The target is a sigma-70 family RNA polymerase sigma factor from Lapidilactobacillus, possibly a single domain of it: MEEVELIARLRAQDEAALTELVISYGGFINQVILHNLPNDFQRDFTEDIANRCFYQVWMHIGQYDADKGTFKNWLSAIVKHQTIDYQRGLKATTKAISLDKVIVPTPPVTEELDYDKLFASLSKTEQQVFMLFYRDDYLPEEIAKKMRMRRLTVYKHLSRGRKKLQEEGVFHGYFN

The starting design is a 75-residue minibinder: MSSFERKYAIFLRVYARIGFSTRAYLEVFDNVLKTITNPSEEFLEELESIANNYHRDIVKAERLRRVVRKLRRRR

Modelled complex:
Amino acid sequence: MEEVELIARLRAQDEAALTELVISYGGFINQVILHNLPNDFQRDFTEDIANRCFYQVWMHIGQYDADKGTFKNWLSAIVKHQTIDYQRGLKATTKAISLDKVIVPTPPVTEELDYDKLFASLSKTEQQVFMLFYRDDYLPEEIAKKMRMRRLTVYKHLSRGRKKLQEEGVFHGYFN
Amino acid sequence: MSSFERKYAIFLRVYARIGFSTRAYLEVFDNVLKTITNPSEEFLEELESIANNYHRDIVKAERLRRVVRKLRRRR
Repeated sequence: MEEVELIARLRAQDEAALTELVISYGGFINQVILHNLPNDFQRDFTEDIANRCFYQVWMHIGQYDADKGTFKNWLSAIVKHQTIDYQRGLKATTKAISLDKVIVPTPPVTEELDYDKLFASLSKTEQQVFMLFYRDDYLPEEIAKKMRMRRLTVYKHLSRGRKKLQEEGVFHGYFN
Repeated sequence: MSSFERKYAIFLRVYARIGFSTRAYLEVFDNVLKTITNPSEEFLEELESIANNYHRDIVKAERLRRVVRKLRRRR
């Protein structure tokens, strides 16, 4: 698909154009991201940064002006901004954790988490509450309804389980 | 369905189809919650359909369903 046609279809909210953007510009975006990442640790986040870039392009393609620059230049500017912004977020998180002097596991990746191991030291009831709250993102009142217990009981399970996992040095970034 | 609703639904549907496994969708979910204050029923039904297409990523599916529940409470 020609770049001019791609841009016009992106402005028209064409779903196939979004897919084409990801396929045709993914390599270019990854190269710009990697050029701006200082070390191998941060390069594990390249896919996440790229997806944030695609989101920004999708939402803001109407702001692209061909008279002010090429699409690749406009895209490169978005990618640099997203990369720097992402790095700033990582530094703030790492600095805060270091100040608390807590053993913090590798930053969580939702798709790679083994919740059974994370919560293994909790009681079966606490494990169910934690699965619903942290894995499945239910509100405490929804957990109470699903498990047929009072909201206060759900909060007690969350508070006690959170304290136990913190004392064991497990995943403090999840519970803050 | 509004222009913003259509943009969000299309983006999330493409991500479900091409199998991206990233936390970037959390930013999209947060922006949906900040931007869509009066969601259409069509939008909510579409998001539920998209969540069902995350069948190999139960965490993503349940997080999107939570976004739908939060949006339904605003109505």

The site is mostly helical. The binder's first helix lies against a hydrophobic patch formed by target Leu18, Phe54, Tyr55, Trp58 and Met59, with target Gln13 and Glu15 alongside. Its second helix meets target Asp48, Asn51, Arg52 and Tyr55. All structures and outcomes here are computed predictions, with no laboratory measurement behind them. Mutations are always in the binder.

## Round 1

What happens when Tyr15Met and Leu26Gln are made together?

The design ranks higher than the start, and both mutations are carried forward. In the first helix, Tyr15 hydrogen-bonds to target Asn51, whereas Met15 rests against target Leu18. The binder shifts, bringing its Phe20 onto target Phe54. Flexible methionine may suit this hydrophobic patch, but Gln26 could also contribute, despite having no lasting contact with the target.

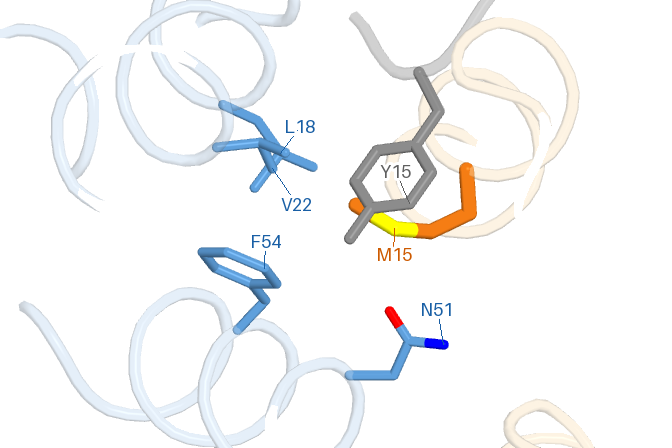
Tyr15Met is shown with the old side chain in gray, the new one in orange, and target Leu18, Val22, Asn51 and Phe54 in blue. Only one of the repeated predictions is pictured each time, with dashes for its possible hydrogen bonds; the text goes by what most predictions agree on, which may be fewer bonds.

## Round 2

How does Phe11Met fare in the first helix?

It ranks lower than the best design so far and is dropped. Met11 touches the same target residues as Phe11: Leu18, Phe54, Tyr55 and Trp58. Nearby, binder Met15 loses target Leu18. A flat, rigid ring probably fills this largely aromatic pocket better than a flexible chain does.

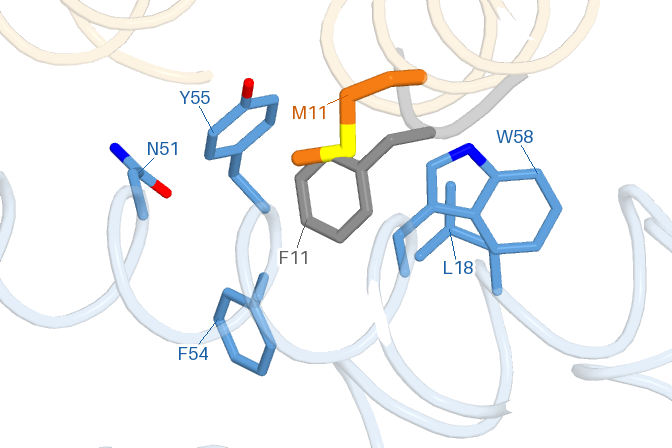
Phe11Met is shown among target Leu18, Phe54, Tyr55 and Trp58.

## Round 3

What do Lys7Arg and Arg23Pro do as a pair?

They leave the ranking about level, and neither is kept. Arg7 holds target Gln13, Trp58 and Met59 much as Lys7 does, and also hydrogen-bonds to the backbone of target Arg11. In the second helix, Pro23 lies against target Asp48, where Arg23 meets target Leu139. The mutations may each be neutral or may cancel out.

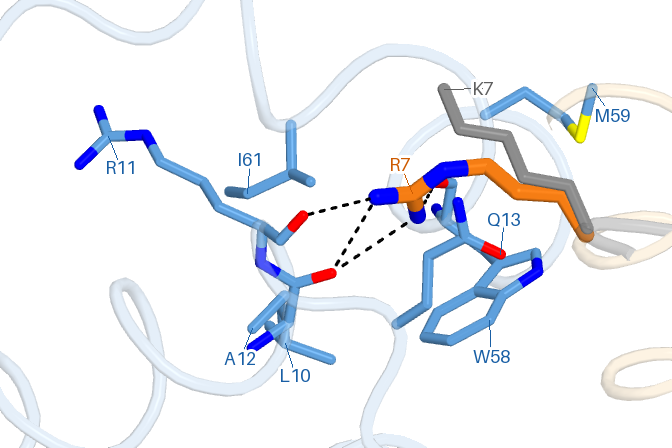
Lys7Arg is shown near target Arg11, Gln13, Trp58 and Met59, with the old binder laid onto the new pose.

## Round 4

Where does Phe11Leu with Ile58Val land?

This variant ranks lower and is set aside. Leu11 retains target Tyr55 and Trp58 but misses Leu18 and Phe54, which the phenylalanine reaches. In the fourth helix, Ile58 has no lasting contact, and Val58 only grazes target Val109. An underfilled pocket at position 11 is a likely cause, though the mutations are not separated.

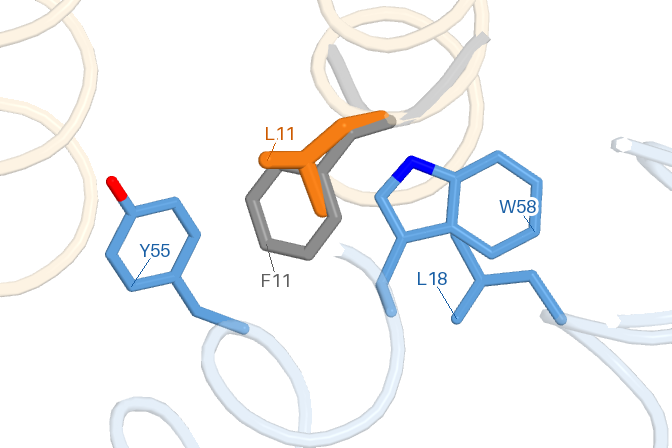
Phe11Leu is shown beside target Leu18, Tyr55 and Trp58, with the old binder overlaid on the new pose.

## Round 5

What comes of combining Val14His and Ala24Gln?

The design ranks far lower, and both are discarded. Beforehand, Val14 sits against target Glu15, Leu18 and Thr19, and Ala24 against target Asp48 and Asn51. Afterward, the binder cannot be placed reliably. Both mutations put larger, polar groups where small ones fit, so crowding at either is plausible.

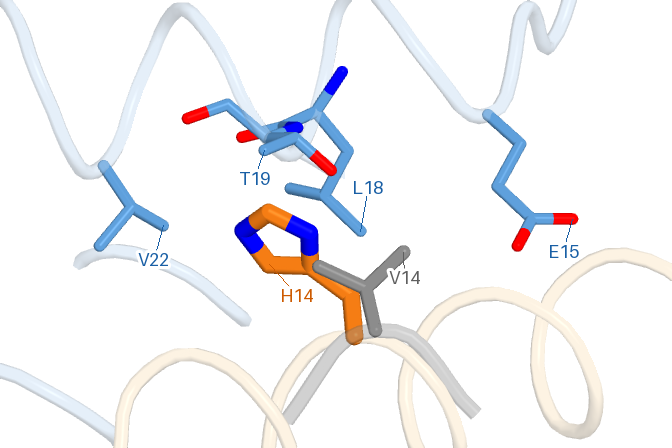
Val14His is laid onto the earlier design's pose, near target Glu15, Leu18, Thr19 and Val22.

## Round 6

Does Ile58Met alter the ranking?

Yes, it ranks lower, so isoleucine stays. Neither side chain touches the target consistently from this fourth-helix position, and the contacts do not explain the drop.

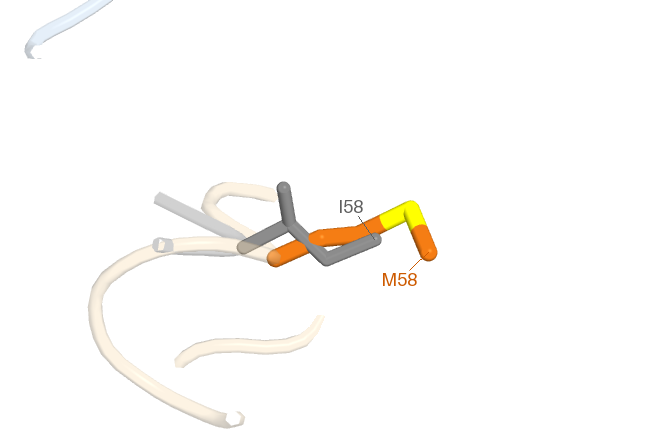
Ile58Met is shown with the old binder laid onto the new pose and no target residue close enough to draw.

## Round 7

How do Phe20Tyr and Ile58Val perform together?

They rank about the same as the best design so far and are not adopted. In the loop after the first helix, Tyr20 keeps the contacts of Phe20 with target Asn51 and Phe54, adds target Val22 and Ala50, and hydrogen-bonds to target Asn30. Position 58 still lacks a regular partner. Binder Lys7 and Arg63 lose hydrogen bonds as the pose moves, which may offset the gains.

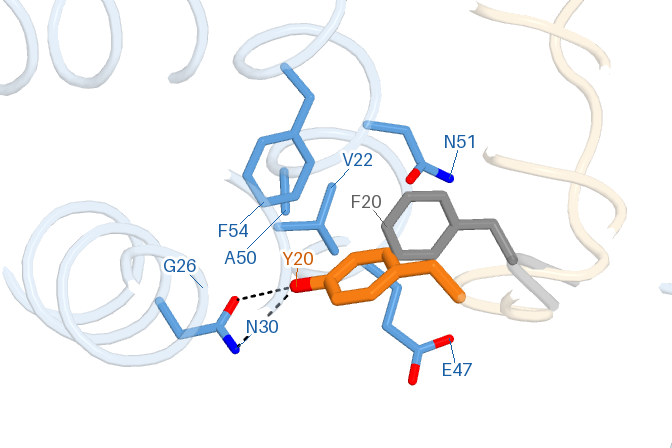
Phe20Tyr is shown with target Val22, Asn30, Ala50, Asn51 and Phe54, the old binder overlaid on the new pose.

## Round 8

What is the effect of Tyr8Glu?

The ranking hardly moves, and Tyr8 is retained. Either residue in this first-helix position touches and hydrogen-bonds to target Tyr55, but only tyrosine also reaches target Met59. That extra contact appears dispensable.

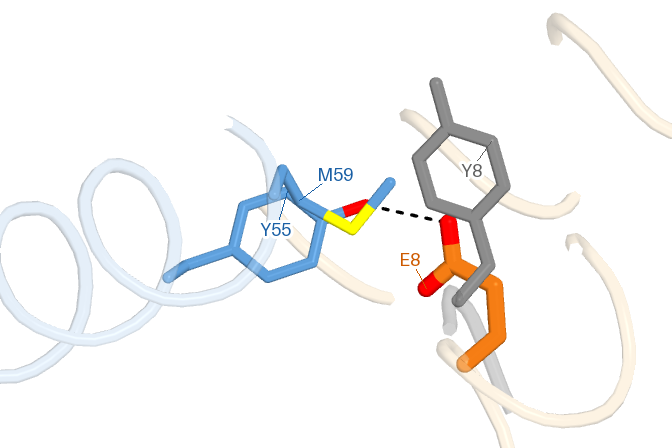
Tyr8Glu is shown next to target Tyr55 and Met59.

## Round 9

Does Ser3Leu matter, near the start of the first helix?

It ranks about level and is left behind. Ser3 hydrogen-bonds to target Gln13, which the nonpolar Leu3 merely brushes in a shifted pose. The bond may be worth little because water can satisfy such groups at the edge of an interface.

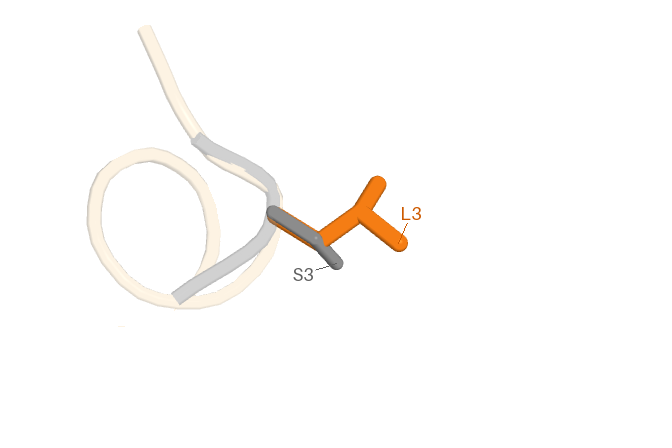
Ser3Leu is shown with the old binder laid onto the new pose and no target residue near enough to appear.

## Round 10

What follows from Phe4Leu, one position along?

The design ranks higher, and Leu4 joins Met15 and Gln26. Phe4 leans on target Met59, while Leu4 scarcely reaches it. As the binder shifts, its Ile10 meets target Gln13 and its Ala24 backbone hydrogen-bonds to target Asp48, though its Arg63 lets go of target Asp137. The smaller side chain may allow the helices to settle more favorably.

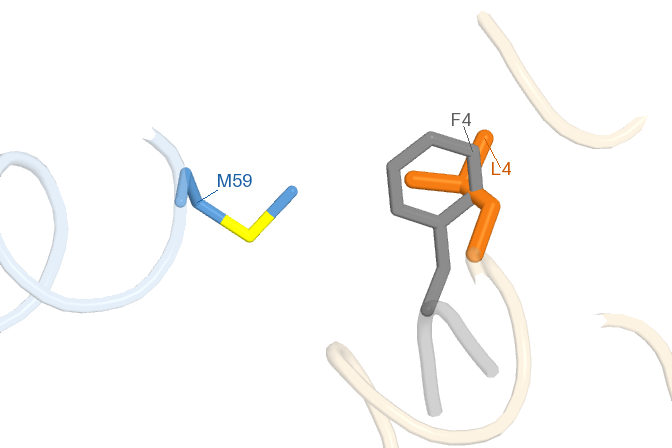
Phe4Leu is shown beside target Met59.

## Round 11

How does the design respond to Arg13Tyr?

It ranks lower, and arginine remains. From the first helix, Arg13 forms a salt bridge with target Glu15, whereas Tyr13 simply lies against it. Losing the positive charge opposite this acidic residue is the likely cost.

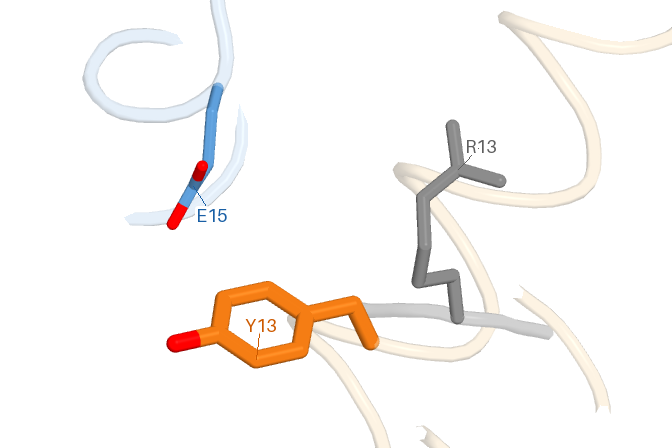
Arg13Tyr is shown with target Glu15.

## Round 12

What does Ala24Thr do in the second helix?

The ranking is essentially unchanged, so alanine is kept. Ala24 touches target Asp48 and Asn51 and hydrogen-bonds to both through its backbone. Thr24 adds hydrogen bonds to Asp48 but loses the one to Asn51. A small hydroxyl-bearing side chain seems to fit without a net benefit.

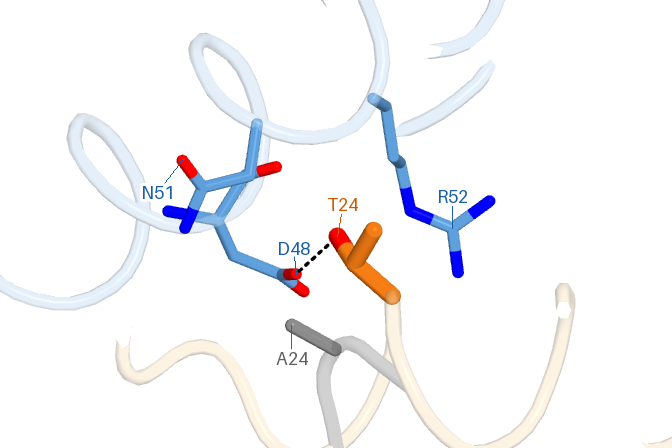
Ala24Thr is shown near target Asp48, Asn51 and Arg52, with the old binder overlaid on the new pose.

## Round 13

Where does Ile58Pro leave the design?

It ranks about where it was, and the mutation is not taken up. In the best design so far, Ile58 now touches target Leu118 and shares a backbone hydrogen bond with target Val170. Pro58 gives these up and only skims target Leu113. Proline also tends to disturb helices, so the result suggests that little depends on this local arrangement.

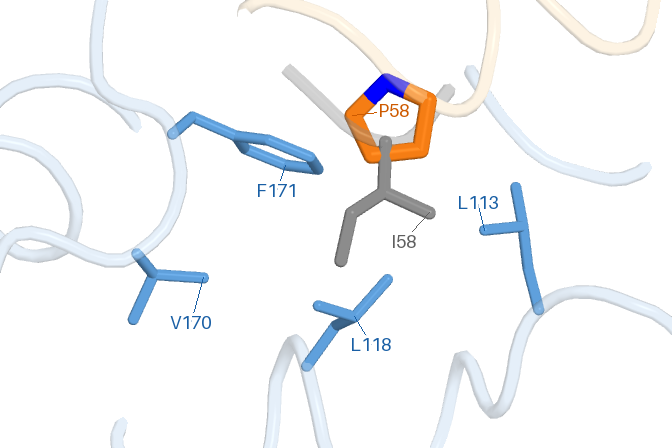
Ile58Pro is shown with target Leu113, Leu118, Val170 and Phe171.

## Round 14

What results from Phe11Asp together with Asn53Tyr?

The pair ranks far lower and is rejected. No dependable pose emerges for the variant. Phe11 had occupied the pocket of target Leu18, Phe54, Tyr55 and Trp58, while Asn53, in the third helix, had no regular target partner. Burying a short, charged aspartate in that pocket is probably costly, although Tyr53 may share the blame.

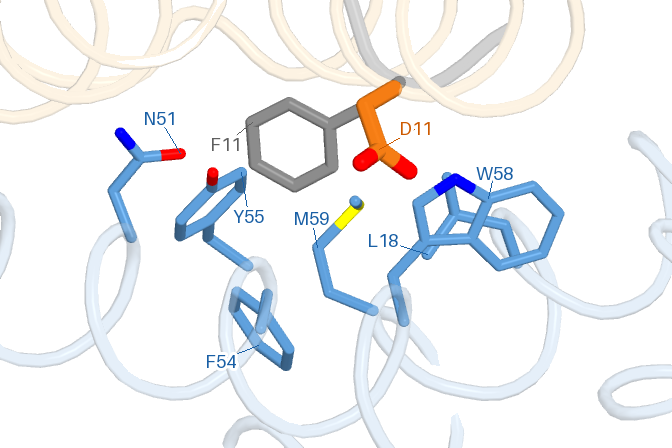
Phe11Asp is laid onto the earlier design's pose, among target Leu18, Phe54, Tyr55 and Trp58.

## Round 15

How does Phe29Leu turn out?

It ranks far higher and is carried forward. Neither residue at this second-helix position makes a lasting contact with the target, yet the pose changes. Binder Met15 moves from target Leu18 to Asn51, binder Ile18 gains target Thr19, and binder Ser21 gains target Glu47. The effect is presumably indirect, perhaps through the way the binder's own helices fit together.

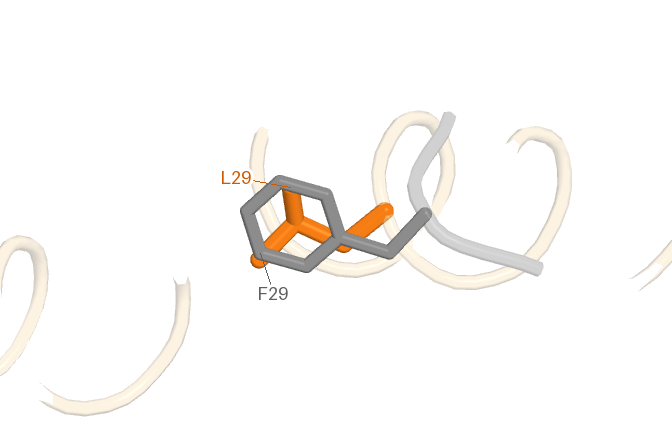
Phe29Leu is shown with no target residue close enough to draw.

## Round 16

What does Ala24Gln do by itself?

It ranks far lower, and Ala24 stays. Gln24 still touches target Asn51, but the binder shifts and loses the contacts its Met15, Ile18 and Ser21 gained in round 15. Since threonine is tolerated here, length is a likelier problem than polarity. This mutation could account for the drop in round 5, leaving the effect of Val14His unknown.

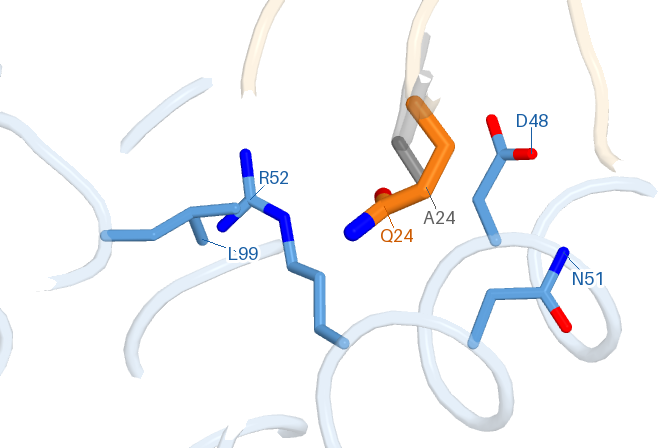
Ala24Gln is shown with target Asp48, Asn51, Arg52 and Leu99.

## Round 17

What is the outcome of Ile58Tyr?

The variant ranks lower and is not kept. Ile58 by now lies against target Phe171 and Phe175, whereas Tyr58 finds no consistent partner, and binder Met15 and Ser21 also lose contacts. With methionine lower as well and proline level, this position may disfavor longer or bulkier side chains.

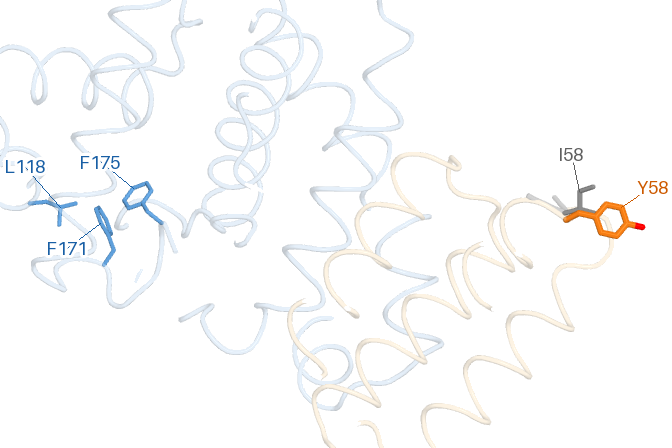
Ile58Tyr is shown near target Leu118, Phe171 and Phe175.

## The resulting design

The best design overall carries Phe4Leu, Tyr15Met, Leu26Gln and Phe29Leu, ranks far higher than the start, and has a confidently predicted interface: MSSLERKYAIFLRVMARIGFSTRAYQEVLDNVLKTITNPSEEFLEELESIANNYHRDIVKAERLRRVVRKLRRRR

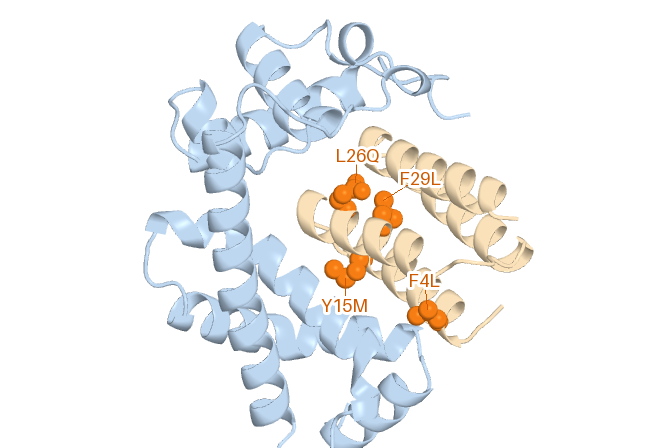
The whole final complex is shown with the target in pale blue, the binder in pale orange, and side chains that differ from the start as orange spheres.

What does this target want from a binder?

The predictions favor a first helix that sets Phe11 among target Leu18, Phe54, Tyr55 and Trp58, with nonpolar Ile10, Val14 and Ile18 alongside. They favor positive charge facing target Glu15, supplied by binder Arg13 and Arg17, and a small residue at binder position 24, against target Asn51. In the final model, binder Glu27 and Arg63 also form salt bridges with target Arg52 and Asp137, respectively, though no round tests them.

Leucine is preferred to phenylalanine at binder positions 4 and 29, despite little or no target contact, and Met15 with Gln26 is favored as a pair. The changes the predictions weigh against are removing the ring at position 11, trading the charge at 13 for tyrosine, lengthening 24 to glutamine, and placing methionine or tyrosine at 58.